Interviewer: The target is an OmpH family outer membrane protein from Flavobacteriia.

Target sequence: MKRIQRLLTVVAFMLAAAPAFAQLNVGYCNTDSIIVKMPEYQTAMAQLEALSAQYRQEIQDLRAEITSKIQNAQANRSTWTQLRLQKEAEEIQTMQNSLEAYQQEAQQDLMTQERALLEPVVEKLQDAVNSVGTENGYDYILDSSVSRGVVIFRKDSHDISQKVLAKLGLI

Starting nanobody, numbered sequentially along the chain: QVQLQESGGGLVQAGGSLRLSCAASGSISSINRMGWYRQAPGKQREFVAISLSGNLFYAGSVKGRFTISRDNAKNTVYLQMNSLEPEDTAVYYCNVLVGGKPYWGQGTQVTVSA

Predicted structure:
Amino acid sequence: MKRIQRLLTVVAFMLAAAPAFAQLNVGYCNTDSIIVKMPEYQTAMAQLEALSAQYRQEIQDLRAEITSKIQNAQANRSTWTQLRLQKEAEEIQTMQNSLEAYQQEAQQDLMTQERALLEPVVEKLQDAVNSVGTENGYDYILDSSVSRGVVIFRKDSHDISQKVLAKLGLI
Amino acid sequence: QVQLQESGGGLVQAGGSLRLSCAASGSISSINRMGWYRQAPGKQREFVAISLSGNLFYAGSVKGRFTISRDNAKNTVYLQMNSLEPEDTAVYYCNVLVGGKPYWGQGTQVTVSA
Repeated sequence: MKRIQRLLTVVAFMLAAAPAFAQLNVGYCNTDSIIVKMPEYQTAMAQLEALSAQYRQEIQDLRAEITSKIQNAQANRSTWTQLRLQKEAEEIQTMQNSLEAYQQEAQQDLMTQERALLEPVVEKLQDAVNSVGTENGYDYILDSSVSRGVVIFRKDSHDISQKVLAKLGLI
Repeated sequence: QVQLQESGGGLVQAGGSLRLSCAASGSISSINRMGWYRQAPGKQREFVAISLSGNLFYAGSVKGRFTISRDNAKNTVYLQMNSLEPEDTAVYYCNVLVGGKPYWGQGTQVTVSA
């Protein structure tokens, strides 16, 4: 009787003392949906649009000048000498080459400015995600943005997007 | 924050020359993009001359007559305007790009009389 009770007590205690398993605490957030709500992102995108619009206007002005020159040469096809027509064609080609170079440099500048303007915004978002992760004991936080294609399945309870928005002061 | 102040405008007879200056409140040596624009009454603003990554671009109506340049020691952007025509009459604006943001001066009036 006493030996059987001691054995049952030891077995019950061993079963009740099963070690707590360490589990990964994994969260996720949609960084694409968060970043567009940040005022810094909205300001950066407005500046890039202003610069892009400025380049588009300049390119349009250069194109209009080239078109005007072509139309003038066509109107004078029968009245200008062959030498004059040849020199005008060379001028038009030079202007077209300049326009192409300008378009390439403008596109490169837009890419450079986009990177420079968005880098501090992405850093601010990353810092907010890091703070949420540390404060709430997450081991990993996955980017659930559709554009990433990494998160195929998720539990709704592991969405930390509201915590990140709160950390950014957006809610 | 960059502030720009244009100067050097005024009244000139056709065939004359002017040199516009654009003084910046800080160093311009790191600026890759700078330009001059103009706006005549009742017209849209148009570019005149642009320096982008060391490449120079001019509107066709001013090419060969106008030259953009800068003096980093004086923090100043220049537009040398030669062989001026009445069609060059406009308010001229300086523009620079710093940190992805365009900055504009207040403008200086250029008037070319026949």

All structures here, and all judgments of whether binding rises, falls or holds, are computed rather than measured.

The first step is G100Y in the binder's CDR3, where the glycine backbone hydrogen-bonds to target Q113. Is the predicted binder better, worse or equivalent?

Designer: Worse. The model cannot place the variant with confidence. Glycine may allow a backbone shape that tyrosine resists, or the ring may lack room. The starting sequence remains the working design.

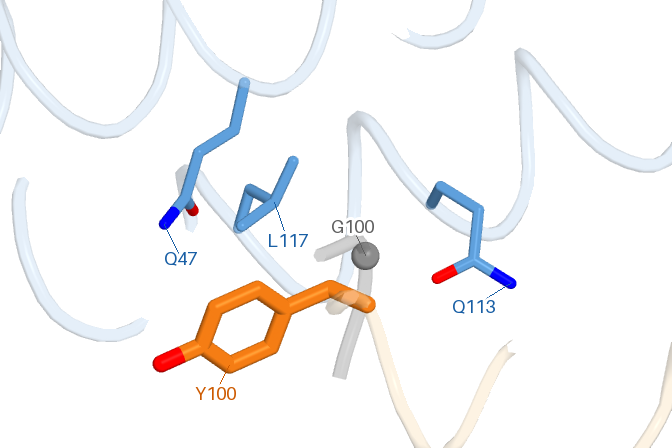
G100Y near target Q47, Q113 and L117, with the old side chain gray, the new one orange and target residues blue. Only one of the repeated predictions is pictured each time, with dashes for its possible hydrogen bonds; the discussion ignores those that don't recur across predictions.

Interviewer: N55K changes a CDR2 asparagine that only grazes target E105. Is the variant predicted to bind more tightly?

Designer: Yes, more tightly. The lysine lies against E105 and forms a salt bridge with it. Its reach and positive charge probably suit that acidic side chain better than a short, neutral amide does. K55 joins the working design.

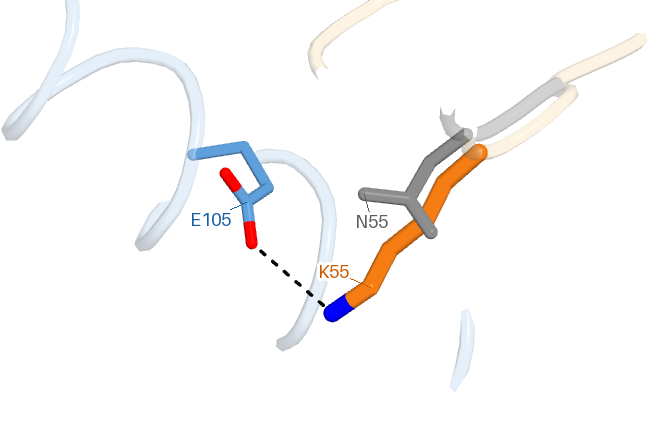
N55K beside target E105.

Interviewer: Next come F57L and A59L in CDR2. The phenylalanine rests against target A101 and Y102, while the alanine brushes target E65. True or false: the pair would favor binding.

Designer: False; it is predicted to disfavor binding strongly, and no reliable pose emerges. Losing the flat ring could loosen the fit, and a bulkier residue at 59 could crowd E65, but this step cannot separate the two. Both are dropped.

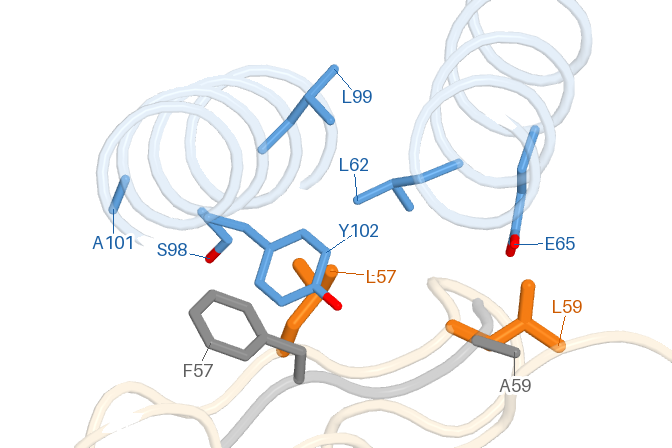
F57L and A59L near target L62, E65, A101 and Y102.

Interviewer: K55G replaces the lysine paired with target E105, and G99N replaces a CDR3 glycine that skims target Q113 and L117. How does predicted affinity compare with the working design's?

Designer: It falls far short, with no dependable placement. Glycine cannot make the salt bridge, which plausibly costs something. Yet the starting design docks without that bridge, so a more flexible CDR2 or the new asparagine may contribute too. Neither swap stays.

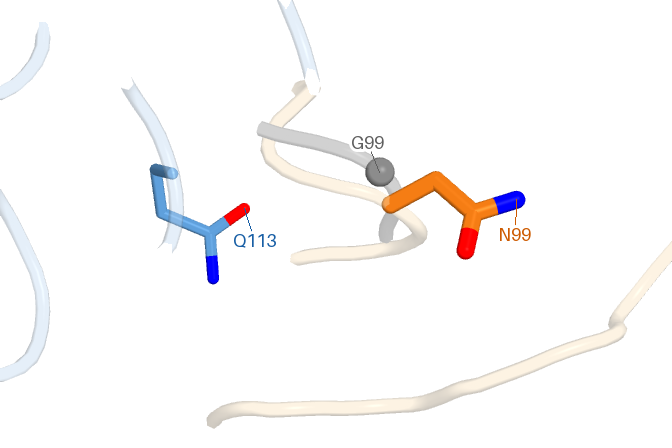
G99N near target Q113, with the variant laid onto the earlier design's pose.

Interviewer: K101V changes a CDR3 lysine in slight contact with target Q47. Does it outperform the working design at binding?

Designer: No, they are predicted to perform alike. Valine brushes target Q47 and L117 without engaging either firmly. The lysine's charge seems to add little here, and the working design is unchanged.

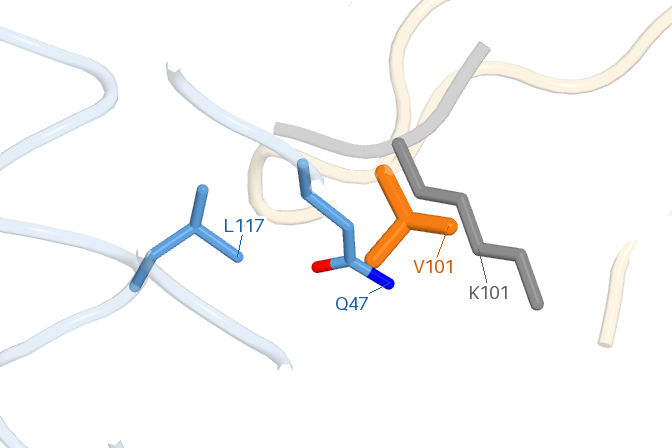
K101V near target Q47 and L117.

Interviewer: Now F57L alone, at the binder ring that sits against target A101 and Y102. What's the predicted binding outcome?

Designer: A reduction. Leucine still meets Y102, but trades A101 for target L62. Elsewhere, binder L52 gains contact with target A106, while binder Y37 stops resting against target E58 and binder K55 loses its salt bridge. I infer that the ring helps seat this whole face of the nanobody. F57 stays.

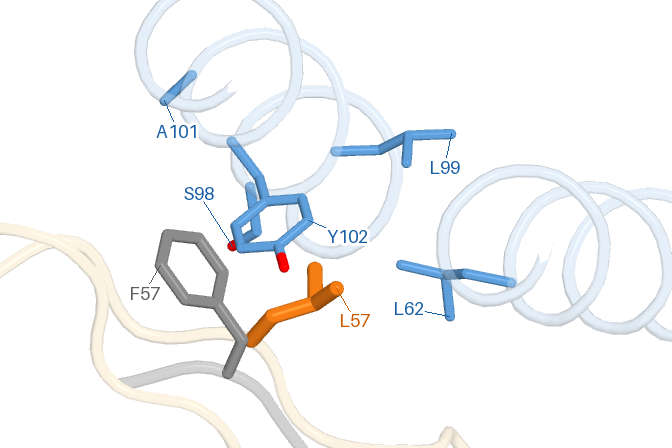
F57L among target L62, S98, A101 and Y102.

Interviewer: Evaluate F57M, at that same contact with target A101 and Y102: better, worse or equivalent?

Designer: A far worse binder by prediction, and its position on the target is uncertain. Methionine is hydrophobic but flexible and, like leucine, lacks a broad, flat face. Shape appears to matter beyond greasiness, so the swap is rejected.

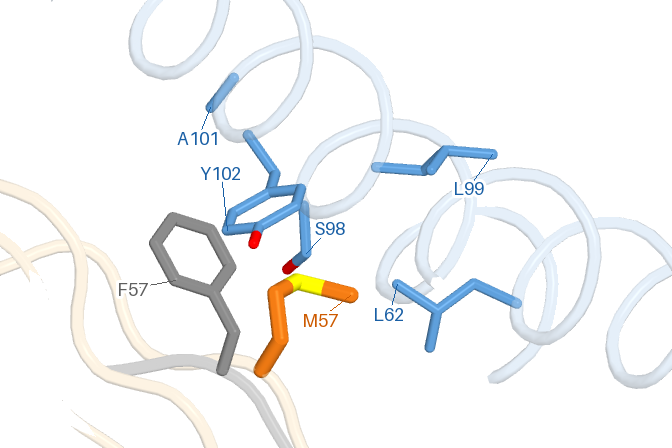
F57M among target L62, S98, A101 and Y102.

Interviewer: L52K and A59R both lie in CDR2. The leucine nestles against target Y55, Y102, E105 and D109, and the alanine just reaches target E65. Is modelled binding tighter?

Designer: No; it is predicted to be weaker. That is despite salt bridges from K52 to target E105 and D109 and from R59 to target E65, plus a new hydrogen bond from binder R33 to target Y102. However, K52 gives up both tyrosines. Exposed charge pairs may not repay that lost hydrophobic contact, though either swap could be responsible. Neither is kept.

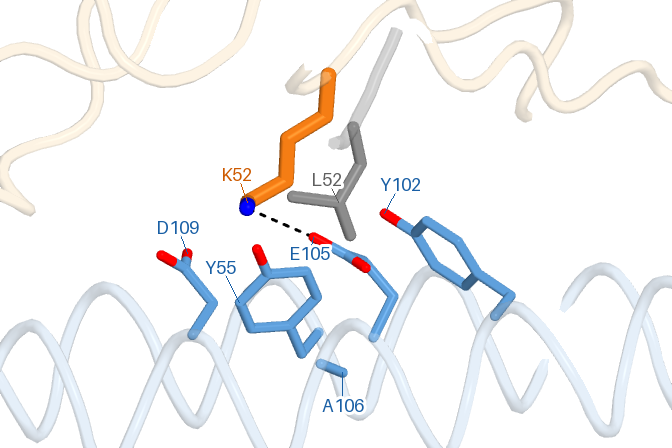
L52K among target Y55, Y102, E105 and D109.

Interviewer: L52R changes the same leucine, against target Y55, Y102, E105 and D109. With it comes N95S, at a CDR3 asparagine that hydrogen-bonds to target Q54. True or false: these would favor binding.

Designer: False; the prediction is much weaker binding, without a trustworthy pose. Arginine, like lysine, may be a poor substitute for leucine beside the tyrosines, and serine may be too short to reach Q54. Their shares are unknown, and both are discarded.

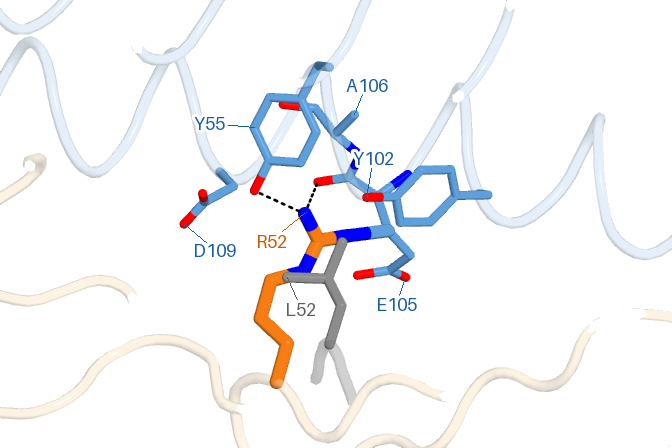
L52R among target Y55, Y102, E105 and D109.

Interviewer: Take F57Y with G99S. The binder's phenylalanine lies against target A101 and Y102, and its glycine grazes target Q113 and L117. How does expected affinity compare?

Designer: It closely matches the working design's. Y57 holds on to target Y102 though not A101, S99 makes the same faint contacts as glycine, and binder K55 no longer lies snugly against target E105. This fits a preference for an aromatic ring at 57, but there is no gain to carry forward.

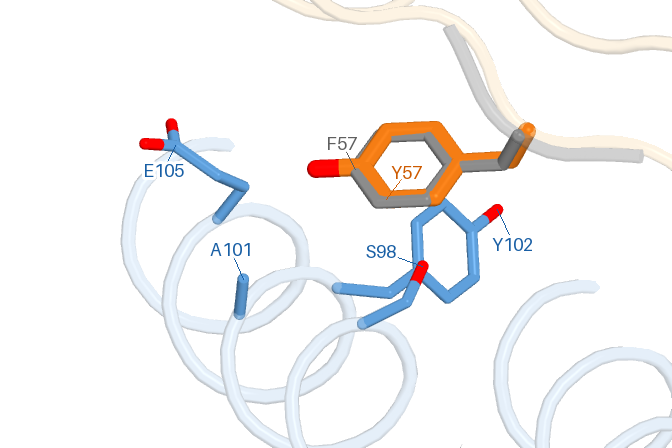
F57Y near target S98, A101, Y102 and E105.

Interviewer: G99L and P102Q are both in CDR3. The glycine skims target Q113 and L117, and the proline makes marginal contact with target Q54. Does this variant outperform the working design?

Designer: Yes, it is predicted to. Binder Q102 hydrogen-bonds to target Q54, while binder L99 only brushes target Q47, Q113 and L117. Glutamine offers an amide that proline lacks, an appealing explanation, but neither swap is tested alone. Both enter the working design.

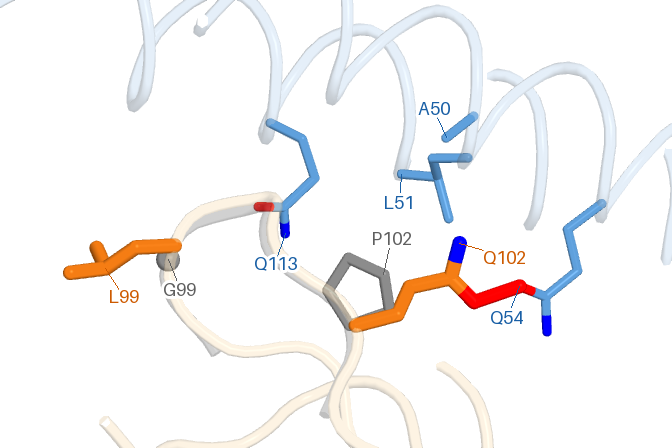
G99L and P102Q near target A50, L51, Q54 and Q113.

Interviewer: K101V returns in this altered loop, where the lysine still only grazes target Q47. What's the computed binding outcome?

Designer: No meaningful shift. Valine again makes light contact with target Q47 and L117. The position seems tolerant, and the working design keeps its lysine.

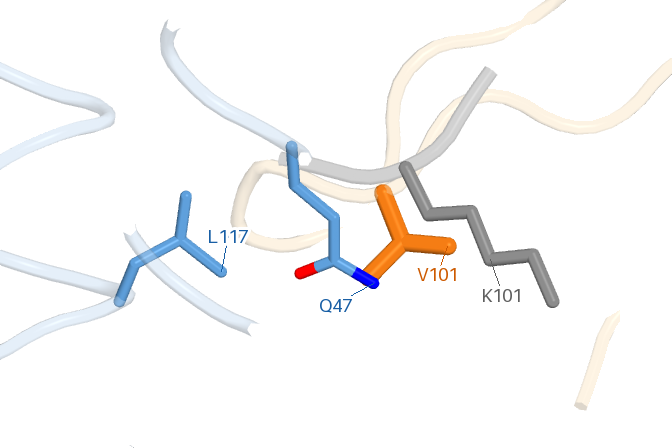
K101V in the altered CDR3, near target Q47 and L117.

Interviewer: R33F is in CDR1. The arginine leans on target Y55, hydrogen-bonds to it and forms a salt bridge with target E58. Better, worse or equivalent?

Designer: Far worse in the prediction, with no convincing docked arrangement. Phenylalanine might lie against a tyrosine, but it can replace neither the hydrogen bond nor the charge pairing. Those polar links likely help anchor the binder, so R33 stays.

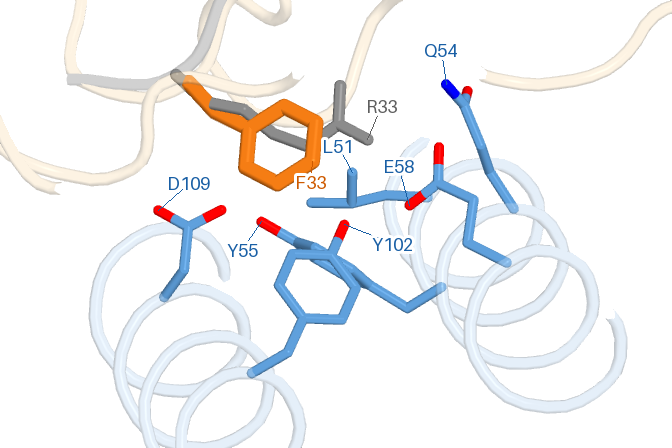
R33F near target Y55, E58 and Y102, with the variant laid onto the earlier design's pose.

Interviewer: L97V comes with K101V, both in CDR3. The leucine sits against target L51 and Q113, and the lysine brushes target Q47. Is binding predicted to be tighter?

Designer: Yes, tighter. V97 keeps both contacts, and V101 settles against Q47. Binder R33 gains contact with target L51 and moves its hydrogen bond from target Y55 to Y102, while binder Y37 now rests against target Q54. Since K101V alone changes little, the gain seems to need L97V, by itself or in combination. Perhaps the smaller side chain lets its neighbors sit closer. Both swaps join the working design.

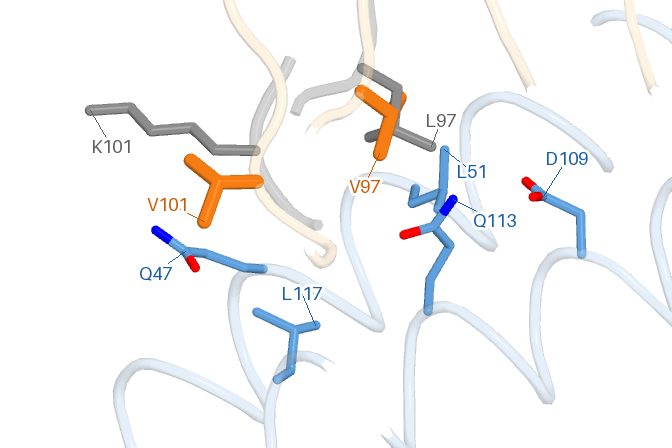
L97V and K101V near target Q47, L51, Q113 and L117.

Interviewer: Consider F57V in CDR2 with Q102Y in CDR3. The phenylalanine contacts target A101 and Y102; the glutamine lies against target L51 and hydrogen-bonds to target Q54. True or false: the pair would favor binding.

Designer: False; it is predicted to disfavor binding heavily, and the model finds no secure pose. Valine removes the ring, as in the other unfavorable swaps at 57, while tyrosine may be too bulky to keep the bond to Q54. Either could explain it, and neither is adopted.

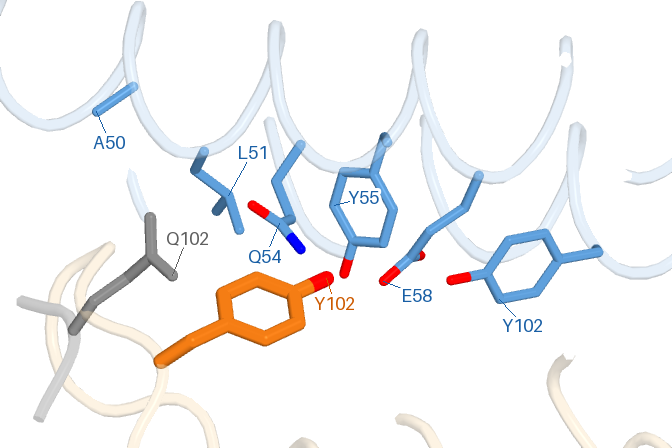
Q102Y near target L51, Q54, Y55 and E58.

Interviewer: R33W in CDR1 accompanies S53D in CDR2. The arginine touches target L51 and Y55, pairs with target E58 and hydrogen-bonds to target Y102. The serine sits against target E105 and hydrogen-bonds to it. How does predicted affinity compare?

Designer: It falls well short, and the variant cannot be placed reliably. Tryptophan, like phenylalanine, forfeits the salt bridge, and aspartate puts a negative charge beside E105. Both are plausible costs that this step cannot tell apart. The working design stands.

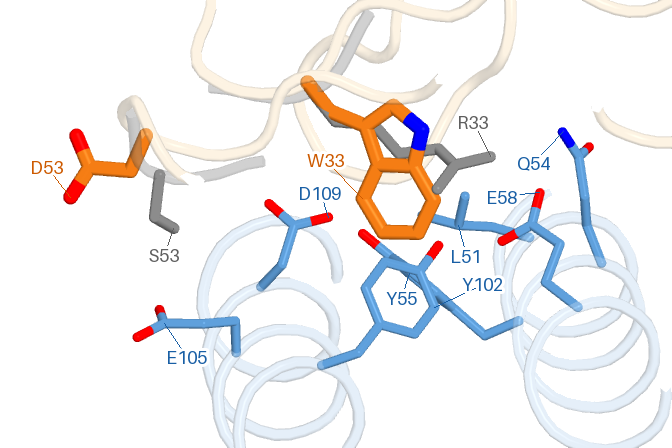
R33W and S53D near target Y55, E58, Y102 and E105, with the variant laid onto the earlier design's pose.

Interviewer: Which design comes out best overall?

Designer: The one carrying N55K, L97V, G99L, K101V and P102Q. It is predicted to bind far better than the start, with a confidently modelled interface.

Its sequence is: QVQLQESGGGLVQAGGSLRLSCAASGSISSINRMGWYRQAPGKQREFVAISLSGKLFYAGSVKGRFTISRDNAKNTVYLQMNSLEPEDTAVYYCNVVVLGVQYWGQGTQVTVSA

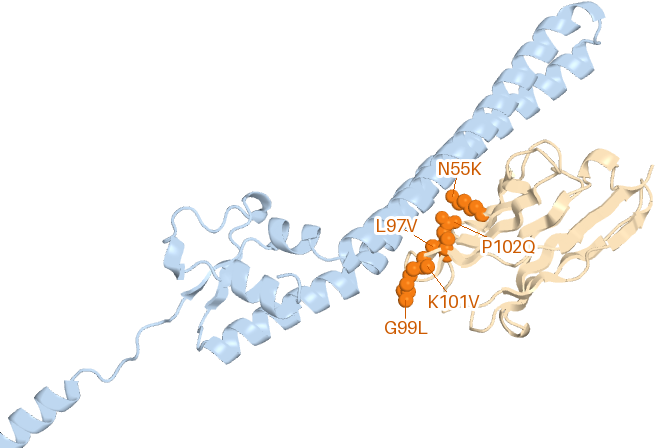
The whole final complex, with the target pale blue, the binder pale orange and side chains that differ from the start as orange spheres.

Interviewer: What does this target want from a binder?

Designer: The predictions favor hydrophobic contact with its helices, supported by well-placed polar links. On the binder, that means arginine at 33 for target E58 and Y102, leucine at 52 against target Y55 and Y102, and an aromatic ring at 57 beside target Y102. Target E105 suits lysine at 55, with serine at 53 as a hydrogen-bonding partner. Binder Y37, F47 and I50 also meet target E58, though no step varies them.

In CDR3, they favor compact valine at 97 against target L51 and Q113, and glycine at 100, whose backbone bonds to Q113. Glutamine at 102, bonded to target Q54, and leucine at 99, now against target A116, are supported only as a pair. Position 101 accepts lysine or valine.

They argue against aromatics at 33, non-aromatic residues at 57 and tyrosine at 100. On the weaker evidence of paired swaps, they also discourage an acid at 53 and trading the hydrophobic contact at 52 for extra salt bridges.